# Fitting a nanobody to a surface of loops

How does one binder accommodate exposed hydrophobic groups, small polar side chains and charges of both signs, all set close together and mostly on loops? That is the problem posed by this site on restriction endonuclease subunit S from Mycoplasmoides pneumoniae.

The target sequence: MKDICEASHGREINTKYLRENQGIYPVYSSATSNEGEMGRIKTYDFDGEYVTWTTRWSYAGSIYYRNGKFSASSNCGILKVLNKEINPKFLAYALKKEAKKFVNTTSAIPILRTQKVVEIPIDFPP

The starting binder, a 122-residue nanobody: QLQLVESGGGLVQAGGSLRLSCTASGFARYMGWFRQGPGKEREFVASIDMDEGSTYYADSVKGRFTISRDNAKNTLYLQMNSLKSEDTAVYYCATLVESDDDDDDGLVPGYWGKGTRVTVSS

Backbone model:
């Protein structure tokens, strides 16, 4: 995984900011509805094909394919597929099967850290 | 310094319900409930992101307890249903803060309340 993806996580975006900056571009976080979307704002930090994962809370390890303009909160991790031979939709599908197994539950909240998500073993078809 | 005041504890029959409250003197982004049973160590019960509303529960209370908040009142709640004798404990409200470990995104307790006693009778 480390050789095929660049991993990062989002920035602080809170509900006050959402109310004051309403727009059309989704913000993904740890929300349980709308596939993690917490609201929409006037700007975007990402544009293109990504795989996102919920980093914290009860839905930590949830995986989504994203294609478009969006932002992420600190509860949302972002994978950019660097190897053009790897299908981002397939990566999202394969990660959905495995990611929950790597969620750390020993603290006061569940966490799937960037360091762990990039180590998840994935078998890519030839 | 943030102050936390719990209330709502009491005596309740097994199978019953009780609602705990915790009022904070200011805003804290992450909060939780902990409990300490007789002769036991303090244990995690539930946590919440006071801003986004995301939650997490210990396995022993999933499906029976609900954590919630009211940000207009800086108040954290714990709705406890289907109570069991094993739920007998002093319940503590706490803030949760980011761990000092750079490689650990976990949350650890910060400020604590004084606790409220819950006794579940058979």
């Amino acid at each position: 995984m480390k050789d095929i993806c660049e991993a990062s996580h989002g920035r602080e975006i809170n509900t006050k900011y959402l109310r004051e900056n309403q727009g059309i571009y989704p913000v993904y976080s740890s929300a349980t509805s709308n596939e993690g979307e917490m609201g929409r704002i006037k700007t975007y930090d990402f544009d293109g094909e990504y795989v996102t994962w919920t980093t914290r809370w009860s839905y930590a390890g949830s995986i989504y394919y994203r294609n478009g303009k969006f932002s992420a909160s600190s509860n949302c991790g972002i994978l950019k597929v660097l190897n053009k031979e790897i299908n981002p939709k397939f990566l999202a599908y394969a990660l959905k099967k495995e990611a929950k197994k790597f969620v750390n539950t020993t603290s006061a909240i569940p966490i799937l850290r960037t360091q762990k998500v990039v180590e998840i073993p994935i078998d890519f078809p030839p | 310094q943030l102050q936390l005041v719990e209330s709502g504890g009491g005596l309740v029959q097994a199978g019953g319900s009780l609602r705990l409250s915790c009022t904070a003197s200011g805003f804290a982004r992450y909060m939780g409930w902990f409990r300490q049973g007789p002769g036991k160590e303090r244990e995690f019960v539930a946590s919440i992101d006071m801003d986004e509303g995301s939650t997490y529960y210990a396995d022993s209370v999933k499906g029976r307890f609900t954590i919630s908040r009211d940000n207009a009142k800086n108040t954290l709640y714990l709705q406890m249903n289907s109570l069991k004798s094993e739920d007998t404990a002093v319940y503590y409200c706490a803030t949760l803060v980011e761990s000092d470990d750079d490689d650990d995104d976990g949350l650890v307790p910060g400020y604590w309340g004084k606790g409220t006693r819950v006794t579940v009778s058979s």

Every structure and every effect on binding here comes from computation, not experiment. Residues are numbered sequentially along each chain, not by an antibody scheme. Each round mutates the running best, which is at first the starting nanobody.

## The binder's strands and the turn between them

Would Ser47→Phe leave the nanobody binding any differently from the running best? Yes, more weakly, by prediction. Ser47 hydrogen-bonds to the backbone of target Ala108, whereas the variant cannot be placed reliably on the target. Phenylalanine lacks the hydroxyl and may be too bulky.

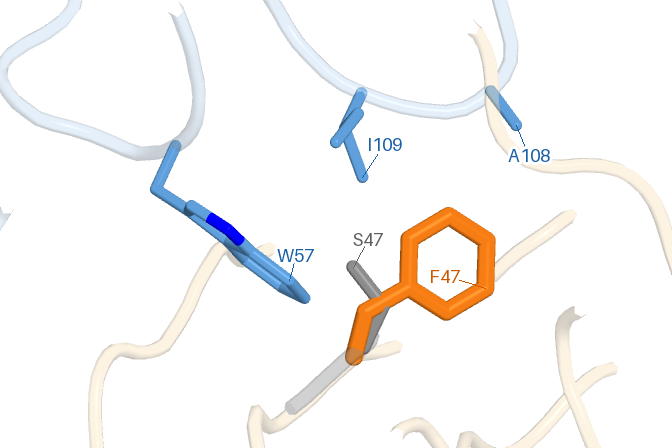
Ser47→Phe near target Trp57, Ala108 and Ile109, with the old side chain gray, the new one orange and target residues blue. Each close-up shows one of several predicted models, with close polar atoms joined by dashes; the text follows the consensus of the predictions, so the two can differ.

Can the variant with Tyr56→Leu and Gly106→Glu out-bind the running best? No, it is predicted to fall short. Tyr56 rests against target Ala108, Ile109 and Pro110, while Gly106 only grazes the target. No dependable complex emerges. Losing the broad ring could matter, but so could adding the glutamate.

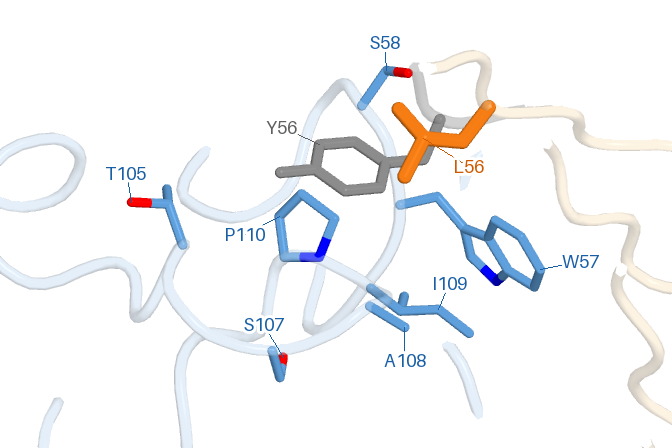
Tyr56→Leu near target Trp57, Ala108, Ile109 and Pro110.

Gain, loss or no change from Glu52→Arg with Asp105→Leu? A predicted loss. Glu52 hydrogen-bonds to target Ser29, Ser30 and Asn75, and Asp105 meets target Ile111 and, through its backbone, Arg56. One charge is reversed and another removed, and the resulting geometry is too uncertain to show which matters.

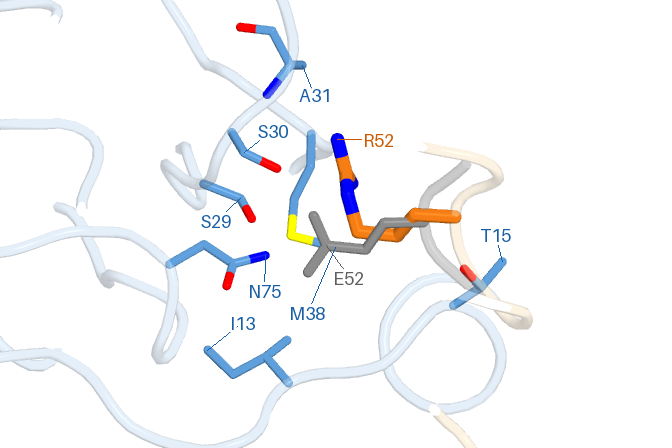
Glu52→Arg near target Ser29, Ser30, Met38 and Asn75.

Would Tyr56→Met with Asp105→Trp help or hurt the interaction? Hurt, as modelled. A flexible chain replaces the ring lying on target Pro110, and a bulky indole replaces the small acid beside target Ile111. Either might spoil the fit, though the new contacts are unresolved.

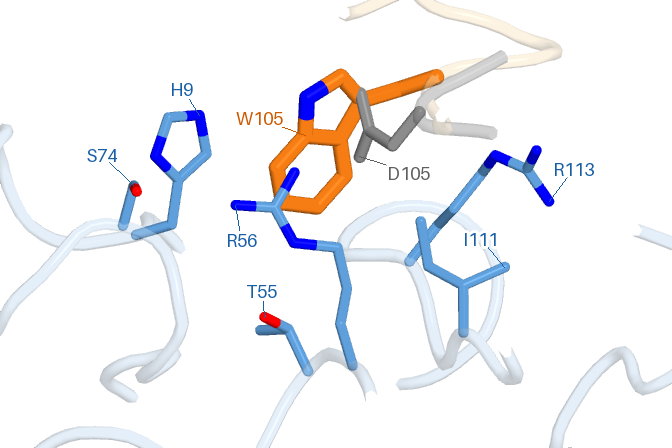
Asp105→Trp near target Arg56, Ile111 and Arg113.

What would you expect from Asp49→Leu? Expect weaker binding, most likely. Asp49 lies against target Trp57, seemingly a good partner for leucine, yet the variant finds no convincing arrangement. Perhaps the position needs polarity, with target Asn75 nearby.

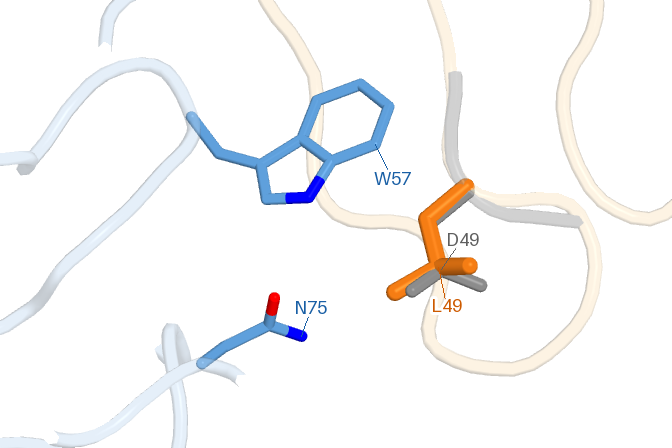
Asp49→Leu near target Trp57 and Asn75.

Would Ser47→Arg make the nanobody bind any differently? Yes, more weakly, the calculation suggests. Arginine can donate hydrogen bonds, but no trustworthy model shows it replacing serine's bond to target Ala108. Since phenylalanine also loses here, size is a plausible common cause.

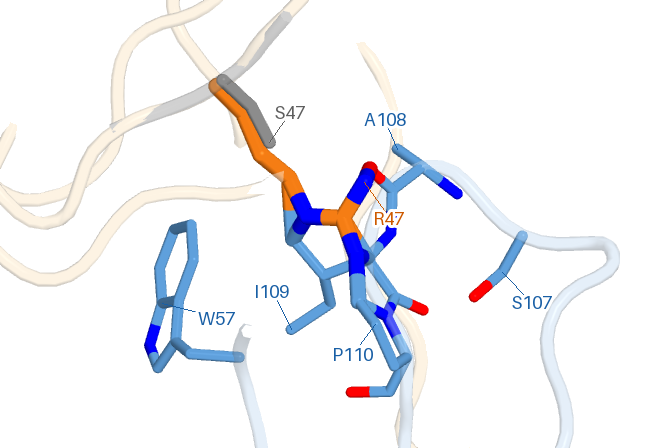
Ser47→Arg near target Trp57, Ala108 and Pro110.

Can Asp51→Leu with Glu52→Leu beat the running best? No, its computed binding falls short. Asp51 hydrogen-bonds to both the backbone and side chain of target Thr15, and Glu52 has its own polar partners. Where the leucines would sit is unclear, but their side chains cannot supply such bonds.

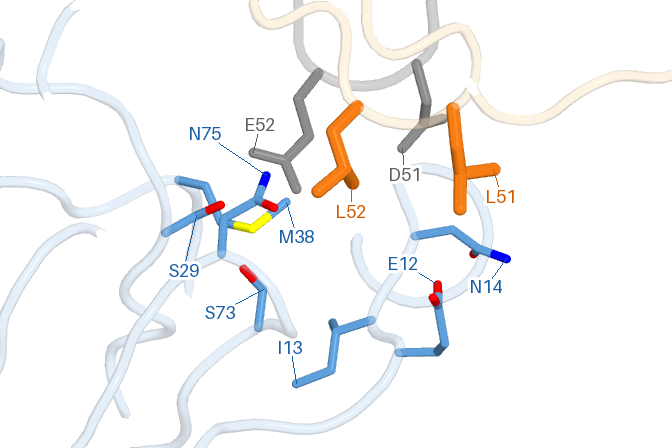
Asp51→Leu and Glu52→Leu near target Asn14, Ser29, Met38 and Asn75.

Gain, loss or no change from Ser54→His? A predicted gain, and this variant becomes the running best. Like serine, histidine hydrogen-bonds to target Ser30 and touches target Trp57, but it also presses against that serine. Elsewhere, binder Tyr56 gains contact with target Trp57 and a bond to the backbone of target Thr105, while binder Glu52 loses its bond to Ser30. The polar ring probably fills spare room without sacrificing its own hydrogen bonding.

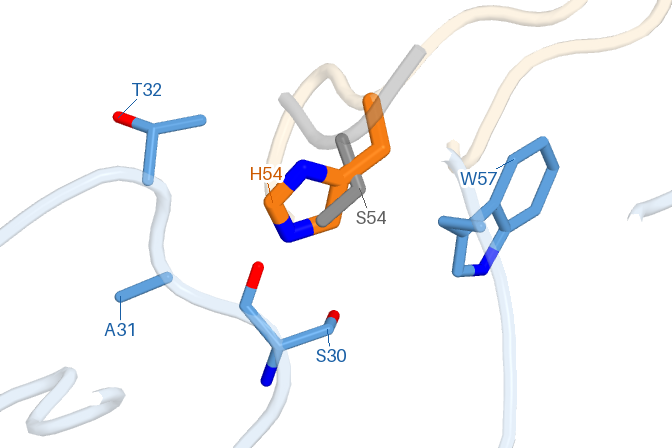
Ser54→His near target Ser30, Ala31 and Trp57.

## The binder's long acidic loop

Would Gly106→Asp help or hurt? Help, by prediction, so it joins His54 in the running best. Glycine merely brushes target Ile111 and Arg113, whereas aspartate hydrogen-bonds to target Ser107 and forms a salt bridge with Arg113. Binder Leu107 also gains contact with target Arg56. The carboxylate appears to reach partners that glycine cannot.

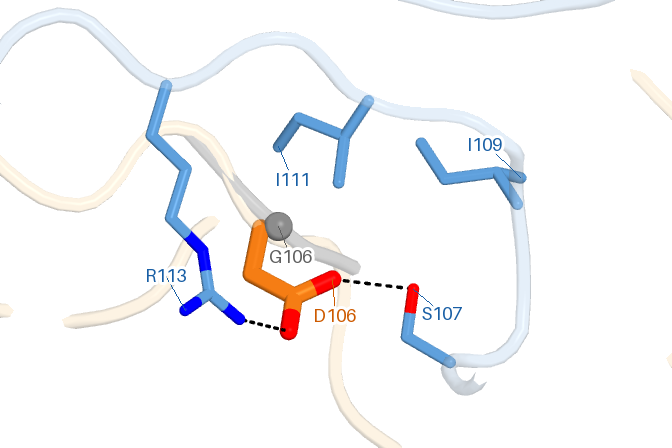
Gly106→Asp near target Ser107, Ile111 and Arg113.

What would you expect from Val108→Ile? Expect roughly unchanged binding. Neither side chain holds a lasting contact with the target. Binder Asp102 and Asp103 pick up contacts with target His9 and Gln115, respectively, without evident benefit, and valine stays.

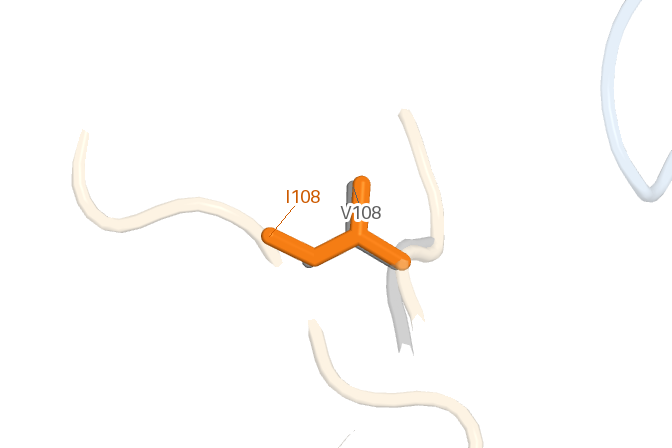
Val108→Ile, with no target residue close enough to draw.

## Around target Ser30, Arg56 and Trp57

Would Ser47→Phe with Glu52→Val alter binding? Yes, it is predicted to be far weaker. In the running best, Ser47 touches target Trp57 and bonds to target Ala108, while Glu52 bonds to target Ser29 and leans on target Met38. Both new side chains are nonpolar, and no credible complex forms in the model. The result echoes earlier losses involving each position.

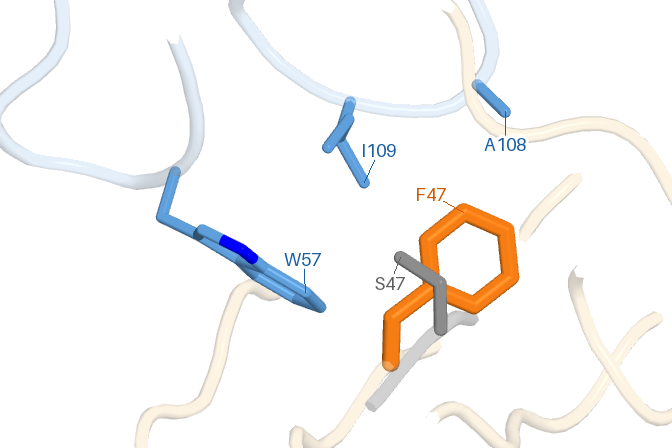
Ser47→Phe near target Trp57, Ala108 and Ile109.

Can the variant with Glu52→Asp and Glu98→Asp out-bind the running best? No, it falls short in the prediction. Asp98 keeps glutamate's salt bridge to target Arg56, though not its packing. Asp52 gives up target Ser29 and Met38 and only skims Ser30. Lost reach at binder position 52 is a reasonable suspect, but it is not tested alone.

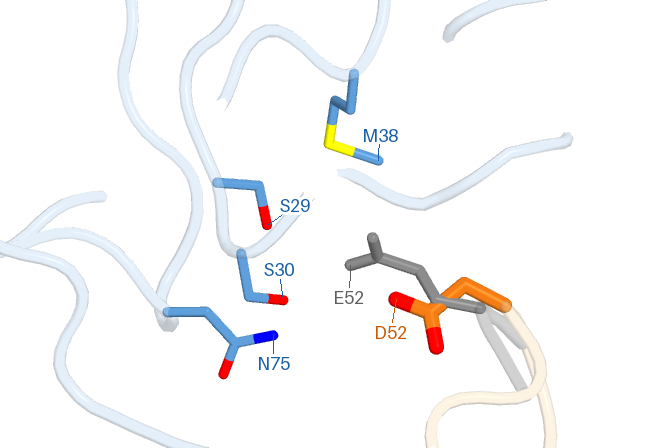
Glu52→Asp near target Ser29, Ser30 and Met38.

Gain, loss or no change from His54→Asp with Asp106→Thr? A computed loss. Asp54 still bonds to target Ser30 and touches target Trp57, but lacks histidine's packing on that serine and the bond to its backbone. Thr106 forfeits the hydrogen bond to target Ser107 and the salt bridge to target Arg113. Either could account for the decline.

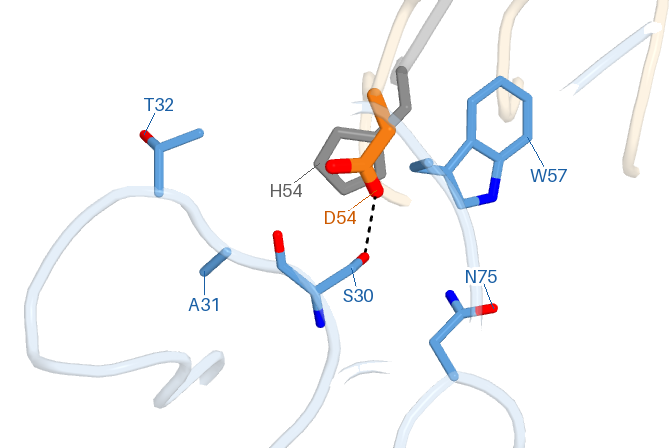
His54→Asp near target Ser30, Ala31 and Trp57.

Would Asp49→Glu help or hurt? Hurt, and badly, according to the model. Both acids lie against target Trp57, and binder His54 loses its bond to the backbone of target Ser30, which hardly explains so large a drop. Taken with the leucine result, it suggests that both length and polarity matter here.

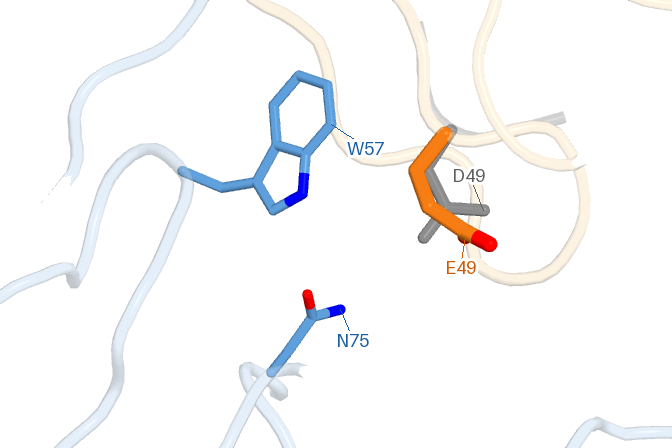
Asp49→Glu near target Trp57 and Asn75.

## The target's charged side chains

What would you expect from Arg29→Lys? Expect weaker binding, probably. Arginine forms a salt bridge with target Glu12, while lysine, despite its equal charge, finds no stable partner. A new bond from binder Tyr30 to target Asn75 does not compensate. Arginine's longer reach and forked tip may be what this pairing needs.

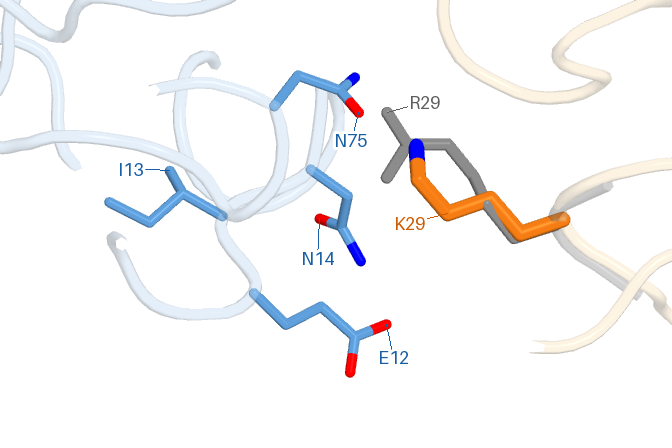
Arg29→Lys near target Glu12, Asn14 and Asn75.

Would Glu52→Asp with Asp106→Ile leave the nanobody binding any differently? Yes, far more weakly, as computed. Asp52 again loses target Ser29 and Met38. Ile106 settles against target Ile111 and Arg113 but makes neither of aspartate's polar links. Binder Asp105 also loses its bonds to target Thr114, and binder Leu107 leaves target Arg56. The added packing seems poor payment for these combined losses.

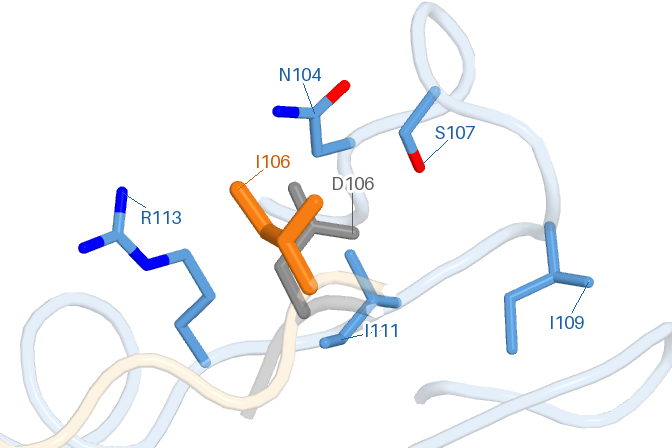
Asp106→Ile near target Ser107, Ile111 and Arg113.

Can Glu98→Asp with Leu107→Val out-bind the running best? Yes, by prediction it can, and both mutations are kept. Glu98 pairs with target Arg56, whereas Asp98 bridges both Arg56 and Arg113. Leu107 touches target Arg56 and Ile109, whereas Val107 meets target Ile109 and Ile111 and bonds through its backbone to target Ser107. Binder Tyr30 gains contacts with target Arg56, Asn75 and Ile109, although binder Tyr56 and Asp105 shed some of theirs. The shorter side chains may let the loop reseat. Neither earns the credit alone, and Asp98 also appears in a losing pair.

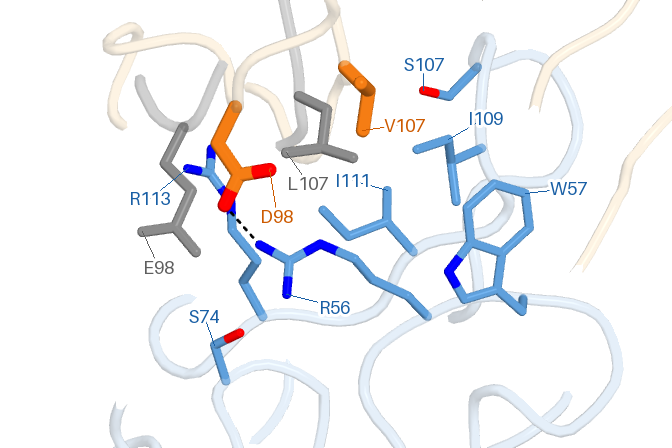
Glu98→Asp and Leu107→Val near target Arg56, Ser107, Ile109, Ile111 and Arg113.

## The whole interface

The overall best carries Ser54→His, Glu98→Asp, Gly106→Asp and Leu107→Val. Its predicted binding is far better than the starting nanobody's, and its interface is modelled with confidence.

Its sequence: QLQLVESGGGLVQAGGSLRLSCTASGFARYMGWFRQGPGKEREFVASIDMDEGHTYYADSVKGRFTISRDNAKNTLYLQMNSLKSEDTAVYYCATLVDSDDDDDDDVVPGYWGKGTRVTVSS

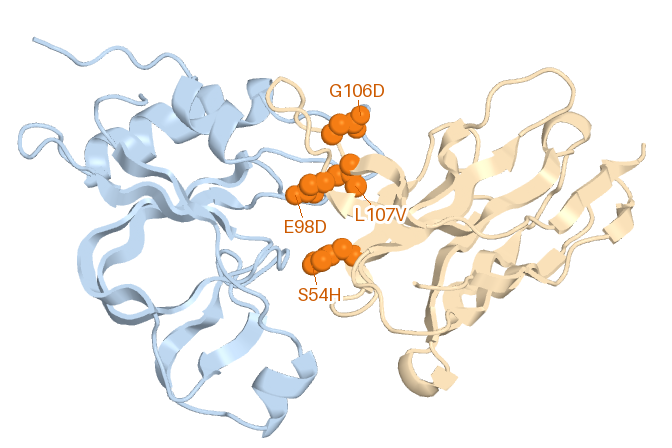
The final complex, with the target pale blue, the binder pale orange and side chains that differ from the start as orange spheres.

So what does this target want? Around its Trp57 and its Ala108 to Ile111 stretch, the predictions favor a binder presenting rings at positions 30, 54 and 56, supported by Phe44, Leu96 and a compact Val107. Toward target Arg56 and Arg113 they favor an acidic loop. In the final model, binder Asp98 and Asp105 supply those salt bridges, while Asp106 hydrogen-bonds to target Ser107.

Elsewhere on the binder, they favor keeping arginine at 29, a small hydroxyl side chain at 47, aspartates at 49 and 51, and glutamate's reach at 52. They argue against bulk at 47 and, on the evidence mostly of paired mutations, against trading interface acids for hydrophobic residues. Nor is preserving charge enough: lysine at 29 and glutamate at 49 each weaken predicted binding.